Q: The target is a bacterial RNA pyrophosphohydrolase: MTDETKSTLPYRPCVGVMLVNPHGLVFVGRRTDRQDTTEGRGDWWQMPQGGIDPGEAPDVAARRELYEETGVQSAELIGESRDWYHYDLPAELVGIAWKGRYCGQRQKWFVARFDGEESEIDLDGRPDHDAEFDAWQWVALETLPELIVPFKRDVYTRLVDEFAPLVQTLRS

The starting binder is: MSAEEMMRRLRKKAKKFPPEAKEYAQEMLEQILEVFEKSGDLYYLDAAFEILDADYEDVKLALQ

Modelled complex:
Amino acid sequence: MTDETKSTLPYRPCVGVMLVNPHGLVFVGRRTDRQDTTEGRGDWWQMPQGGIDPGEAPDVAARRELYEETGVQSAELIGESRDWYHYDLPAELVGIAWKGRYCGQRQKWFVARFDGEESEIDLDGRPDHDAEFDAWQWVALETLPELIVPFKRDVYTRLVDEFAPLVQTLRS
Amino acid sequence: MSAEEMMRRLRKKAKKFPPEAKEYAQEMLEQILEVFEKSGDLYYLDAAFEILDADYEDVKLALQ
Repeated sequence: MTDETKSTLPYRPCVGVMLVNPHGLVFVGRRTDRQDTTEGRGDWWQMPQGGIDPGEAPDVAARRELYEETGVQSAELIGESRDWYHYDLPAELVGIAWKGRYCGQRQKWFVARFDGEESEIDLDGRPDHDAEFDAWQWVALETLPELIVPFKRDVYTRLVDEFAPLVQTLRS
Repeated sequence: MSAEEMMRRLRKKAKKFPPEAKEYAQEMLEQILEVFEKSGDLYYLDAAFEILDADYEDVKLALQ
């Protein structure tokens, strides 16, 4: 007897940050390795995200990843996703990716209100961290699913739906 | 971006791994690229970028 449908690997734990300015717009960064200088398809823009370190609380990880990727420290966490969001690896990549340790990633999401000056935003790498983004912009919440790489689109669509009420209160 | 350019950038990305993990990263990437080449689905190349980013972070943490 095989247990082919019951054996699963764990998900790699991550966080993401929806950083919102006083106008209710959302921060996105352009991946340094994904820009297209030839007018082709596929500049992808994403919100800050990264792995949770061993023993690190999700809200602490969220502030750390936000700082590491954008330089932002002047932000208040004002919301948190109800549950974890999951990205499954394609079945063909399970066992190949991540030393075979994970079947995908799970992400806890936070909304952060930006309270600083835009001069605080600094995409140049930290001493121990390569730059994640080479450009940034503020965008309307509703545009996020169109800006992100396709396999993240369903999660971004759900994040927009979950956080829209909170972001609307900031626009007012 | 063309598939060829994506694969070139992915290979460059794997070469930047620390010496202790560089061969691992390159071998893993080539397996992923074989999956891509059989299907032609750019989805696998997009996934490869995310996979290498996560692995790089974990490798760097483990080497501290």

A: All structures and binding changes here are computed predictions, not observations.

Q: The first step makes E50D, A54G and D58E in the binder. E50 forms salt bridges with the target's R31 and K152, A54 rests against its R12 and W98, and D58 pairs with R12. Is the variant predicted to bind more tightly?

A: No, predicted binding is weaker, so the starting design remains the template. The pose shifts. D50 keeps both bridges, but G54 and E58 only graze R12. Losing a methyl group and a salt bridge there may contribute.

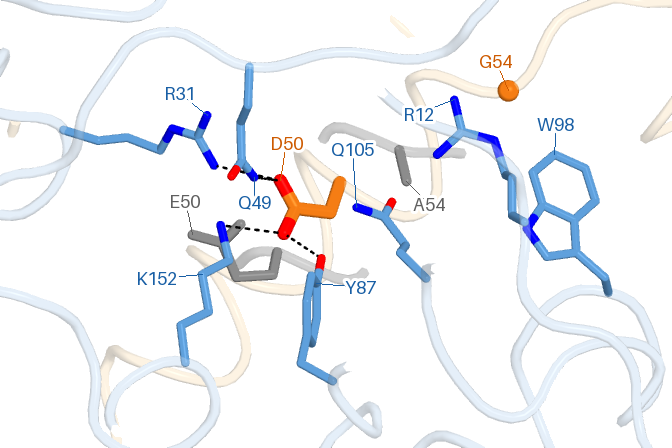
E50D and A54G near target R12, R31, W98 and K152, with old side chains gray, new ones orange and target residues blue. Dashes in these pictures mark polar contacts in a single prediction; the discussion ignores those that don't recur across predictions.

Q: Next come V35K and A54V. V35 lies against the target's E92 and L93, and A54 against its R12 and W98. If built, would this be expected to beat the template?

A: Probably not; it would fall far short. The binder shifts, K35 hardly reaches its neighbors, and V54 keeps only W98. Binder R9 also loses its backbone hydrogen bonds to target D33 and Q35, so the cost may lie in the changed pose.

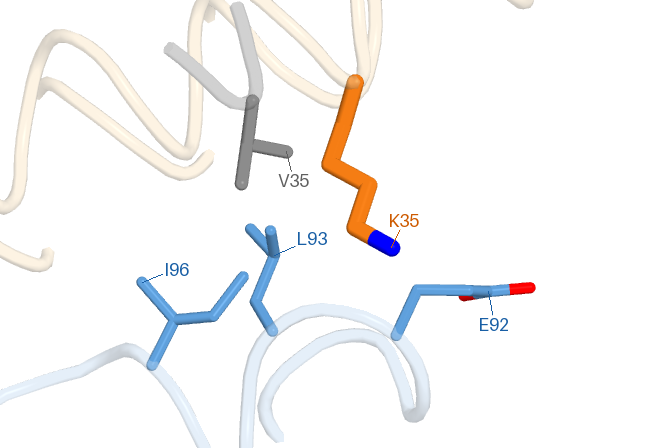
V35K beside target E92, L93 and I96.

Q: Take Q31Y, Y43I and I51W. Q31 touches the target's I96, Y43 its P90 and F151, and I51 its L89, A97 and W98. Do they reduce the predicted hold?

A: Yes, greatly. No reliable pose emerges, so there are no new contacts to read. Tryptophan may be too bulky for the space isoleucine fills, but any of the three could be responsible.

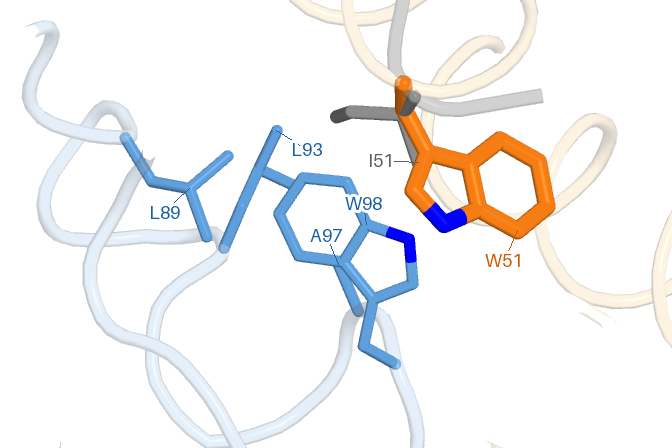
I51W among target L89, L93, A97 and W98.

Q: Evaluate I32E, Y43H and E50G. I32 contacts the target's L93, Y43 its P90 and F151, and E50 its R31, F151 and K152. Better, worse or equivalent?

A: A much worse binder in the prediction, again without a dependable pose. Placing a charge beside leucine and deleting an acid between basic residues are both plausible costs.

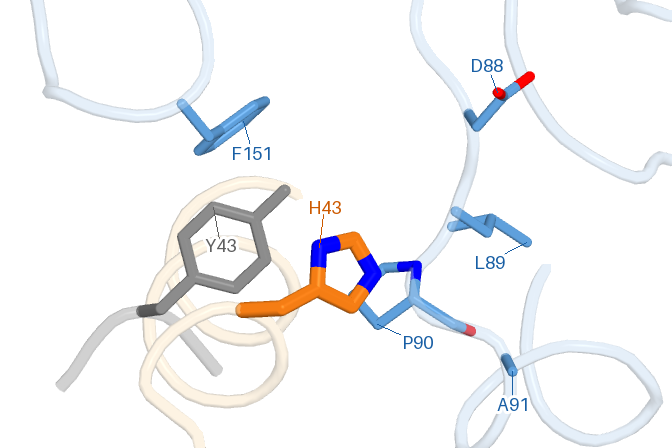
Y43H laid onto the template's pose, near target P90 and F151.

Q: Consider D46L, A47W and E57K. D46 pairs with the target's R34 and touches V149, while A47 just brushes its L93 and F151. E57 pairs with target R12 but sits near the acidic E65. Would you expect a looser hold?

A: No, the predicted hold is about the same, and the template stays. L46 meets target W44, V149 and F151, W47 spreads over Y87 to P90 and F151, and K57 pairs with E65, E68 and E69. These gains may be offset by the lost arginine bridges and K57's proximity to target R64.

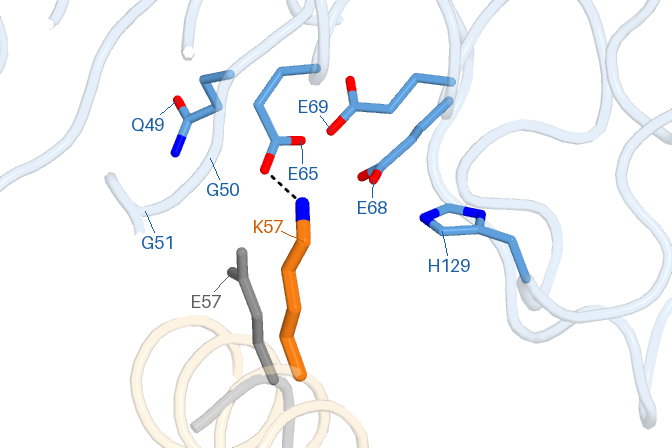
E57K near target E65, E68 and E69.

Q: What about M28F, E50Y and D55E? M28 touches the target's I96 and A97, E50 bridges its R31 and K152, and D55 lies against its W98. Is modelled binding tighter?

A: No, it is far weaker. F28 and E55 keep the same partners, and Y50 still touches F151 and K152. The missing salt bridges are the likeliest cost, since tyrosine cannot balance those positive charges.

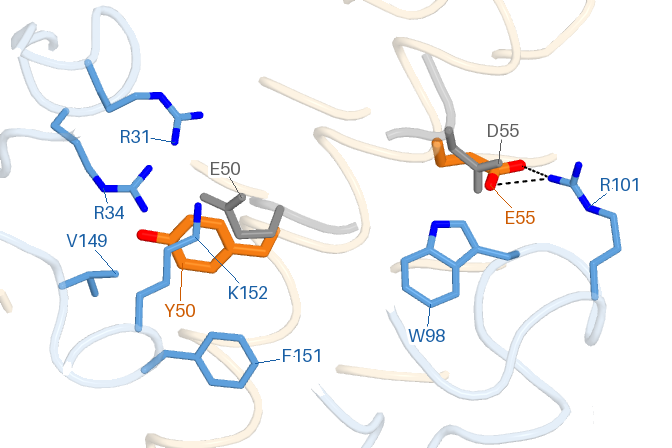
E50Y and D55E with target R31, W98, F151 and K152.

Q: Now A47W and E57K come with L61Y. A47 has little contact, E57 sits by the target's R12 and E65, and L61 touches its D53 and P54. Would this be expected to outperform the template?

A: Most likely, yes, and it becomes the template. W47 again covers target Y87 to P90 and F151, K57 pairs with E69 and E132, and Y61 rests on D53. Binder E50 gains hydrogen bonds to target Q49 and Q105. Filling a hydrophobic gap and facing acids with a base probably help. However, the earlier variant with both only tied, so adding Y61 or keeping D46 seems to matter too.

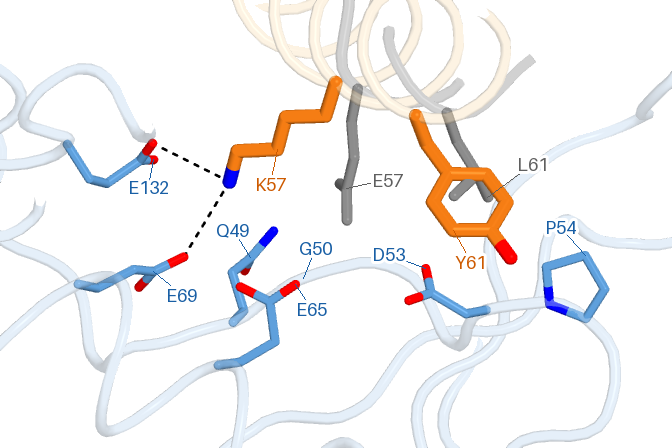
E57K and L61Y near target D53, P54, E65, E69 and E132.

Q: The next step is M6L, Y43M and E50Q. M6 skims the target's R34 and R41, and Y43 touches its P90 and F151. E50 bridges target R31 and K152 and hydrogen-bonds to Q49 and Q105. Does the computed hold suffer?

A: Yes, it is reduced. L6 remains peripheral and M43 keeps the same neighbors. Q50 hydrogen-bonds to Q49, Q105 and K152 but forms no salt bridges, suggesting that the charge matters, though losing the ring at 43 could also hurt.

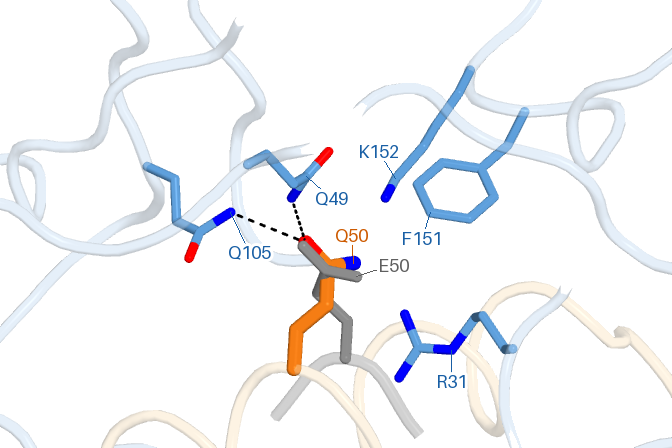
E50Q among target R31, Q49, Q105, F151 and K152.

Q: How do D46Q, F49D and E50A rate? D46 now pairs with the target's R34 and R41, F49 lies against its D33 and R34, and E50 holds its R31 and K152.

A: They make a far worse binder, as predicted. Q46 touches target V149 and F151 without salt bridges, and A50 makes almost no contact. D49 picks up R31 but sits near the like-charged D33. One new ion pair apparently cannot replace those lost.

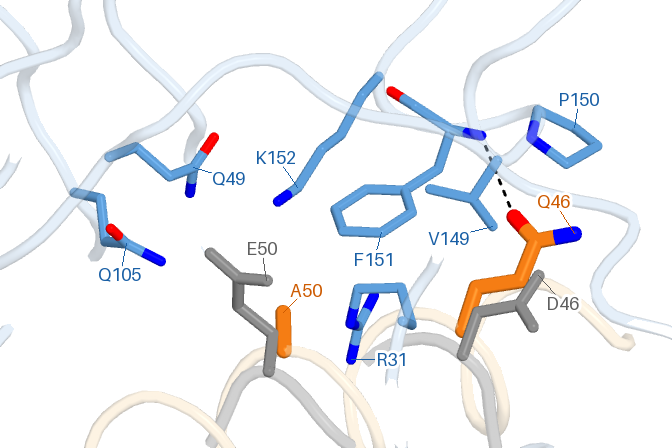
D46Q and E50A near target R31, V149, F151 and K152.

Q: Would you expect R9P, Y44A and I51V to loosen the hold? R9 hydrogen-bonds to the target's D33, Q35 and T37. Y44 covers its P90, E92 and L93, and I51 its L89, A97 and W98.

A: Yes, the predicted hold loosens sharply. P9 and A44 scarcely reach the target, and V51 loses L89 and the backbone hydrogen bond to W98. All three remove contact, and proline may also disturb the first helix.

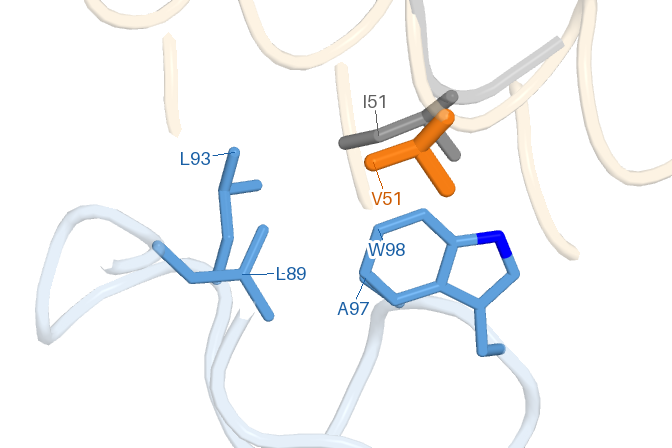
I51V among target L89, L93, A97 and W98.

Q: Try Q31F and L42V. Q31 touches the target's I96, and L42 its R41. Is predicted binding any tighter?

A: No, it is essentially unchanged, and the template stays. F31 reaches target L93 as well as I96, but V42 loses steady contact, and binder M28, V35 and Y44 each give up a contact with those two residues. The ring seems to redistribute the packing without adding to it.

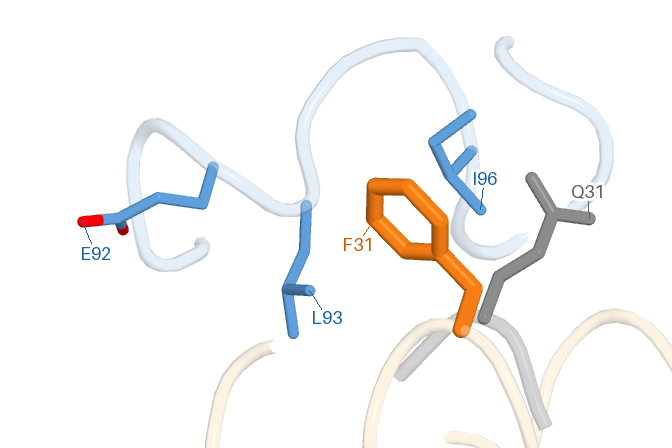
Q31F beside target E92, L93 and I96.

Q: Then come D55L and A62I. D55 lies against the target's W98, and A62 has no consistent contact. Would this variant be expected to beat the template?

A: Most likely, yes, so both substitutions carry forward. L55 only brushes W98, whereas I62 nestles against target W98, K99 and Y102, with a backbone hydrogen bond to R101. The larger nonpolar side chain plausibly extends the interface, although removing the charge beside W98 may also help.

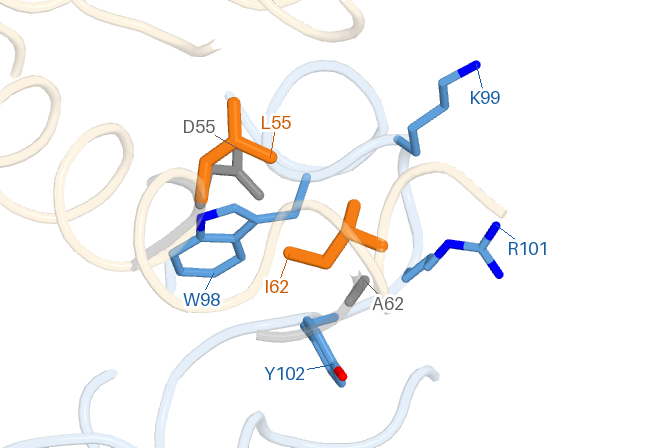
A62I and D55L near target W98, K99, R101 and Y102, with the old binder laid onto the new pose.

Q: Do Y44F and D46L weaken the modelled hold? Y44 covers the target's P90, E92 and L93 and hydrogen-bonds to E92. D46 bridges its R34 and R41.

A: No, the hold is about the same, and neither is kept. F44 retains the packing, so the hydroxyl looks dispensable. L46 lies against target W44, V149 and F151, perhaps making up for the salt bridges with nonpolar contact.

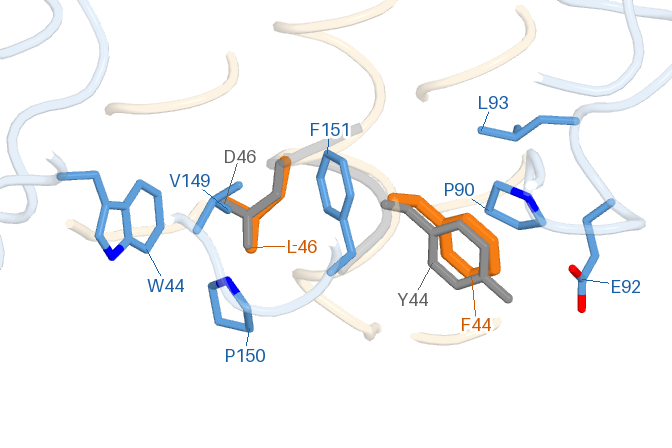
D46L and Y44F with target W44, P90, E92, L93, V149 and F151.

Q: Evaluate I51T, Y61W and I62T. I51 contacts the target's L89, A97 and W98, Y61 its P54, and I62 its W98, K99 and Y102.

A: The prediction is a worse binder. W61 touches target D53 and P54, but T51 loses L89, and T62 keeps only a hydrogen bond to R101. Threonine is probably too small and polar for one or both isoleucine sites.

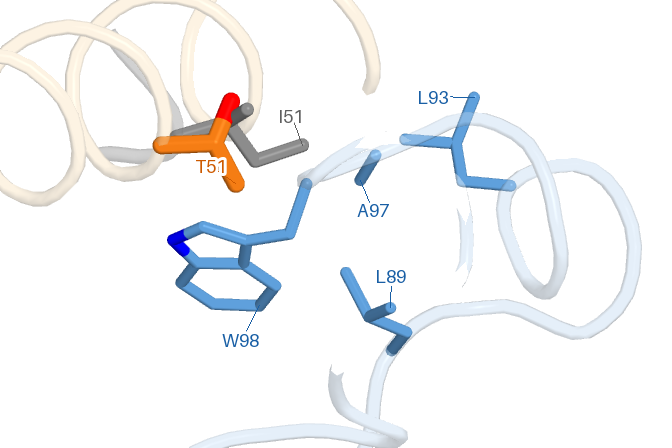
I51T among target L89, L93, A97 and W98.

Q: V35K and A54V return on the current template. V35 still touches the target's E92 and L93, and A54 its R12 and W98. Would you expect a looser hold?

A: No, the predicted hold is essentially unchanged, and the template stays. Both new residues keep those partners. The same pair was very costly in the starting design, so the intervening substitutions may steady the pose enough to tolerate it.

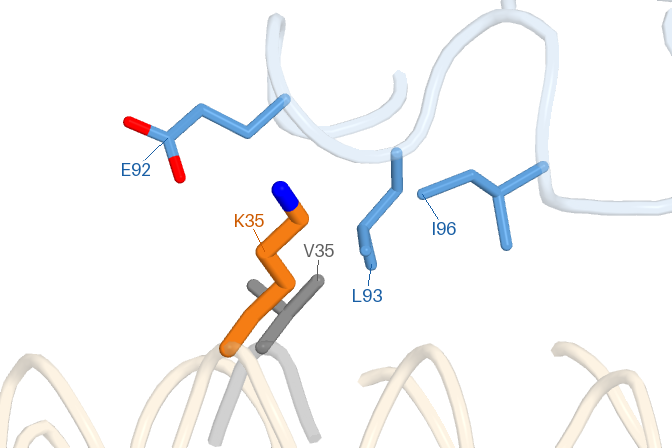
V35K next to target E92, L93 and I96.

Q: Consider D46R, E50K and A54K. D46 pairs with the target's R34 and R41, E50 with its K152, and A54 touches its R12 and W98. Is computed binding tighter?

A: No, it is far weaker, and no trustworthy pose appears. Each substitution puts a positive charge beside basic target residues, so repulsion is the likely cause.

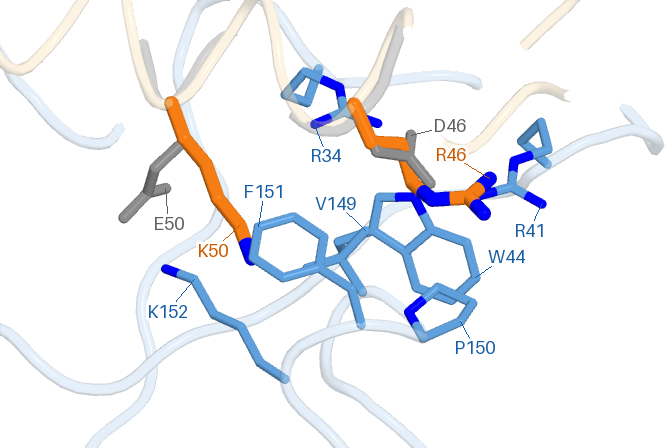
E50K and D46R laid onto the template's pose, near target R34, R41 and K152.

Q: Take K13Q, I62F and Q64Y. K13 pairs with the target's D33 but lies near its R31. I62 contacts target W98, K99 and Y102, and Q64 has a backbone hydrogen bond to R101. Would this be expected to beat the template?

A: Probably not; they would be even. Q13 barely reaches D33, and neither F62 nor Y64 makes steady contact, while binder E50 regains its bridge to target R31. The contacts do not fully explain the tie, which cautions against crediting I62 alone for the earlier gain.

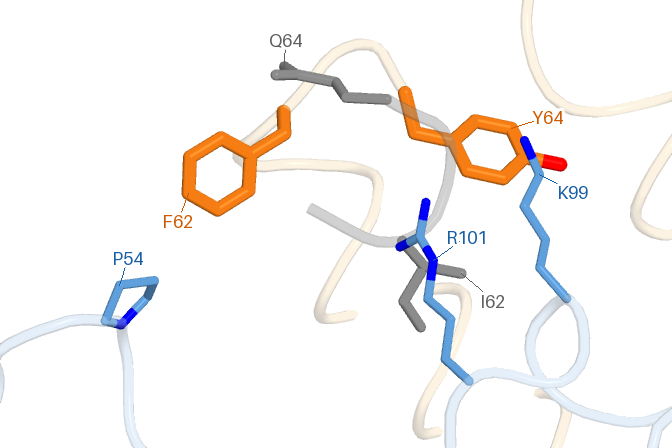
I62F and Q64Y near target P54, K99 and R101, with the old binder laid onto the new pose.

Q: Which design comes out best overall?

A: The one carrying A47W, D55L, E57K, L61Y and A62I, which is predicted to bind better than the start: MSAEEMMRRLRKKAKKFPPEAKEYAQEMLEQILEVFEKSGDLYYLDWAFEILDALYKDVKYILQ

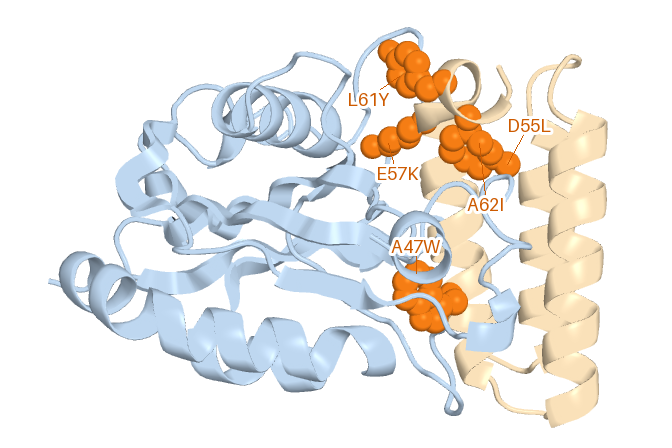
The final complex, with the target pale blue, the binder pale orange and side chains that differ from the start as orange spheres.

Q: What does this target want from a binder?

A: The predictions favor a third helix that matches both charged and hydrophobic patches, though no substitution is tested alone. They most consistently favor glutamate at binder position 50, facing target R31, Q49, Q105 and K152. They also favor isoleucine at 51, against target L89, A97 and W98, and tyrosine at 43, against P90 and F151. Every variant altering one of these three fares worse.

The best design adds tryptophan at 47 over target Y87 to P90, lysine at 57 toward E65 and E69, tyrosine at 61 by P54, and leucine at 55 and isoleucine at 62 near W98. Binder position 44 accepts tyrosine or phenylalanine, and 46 aspartate or leucine. The predictions argue against shrinking the hydrophobic contacts, removing the acid at 50, or placing positive charges together at 46, 50 and 54, where the target is already basic.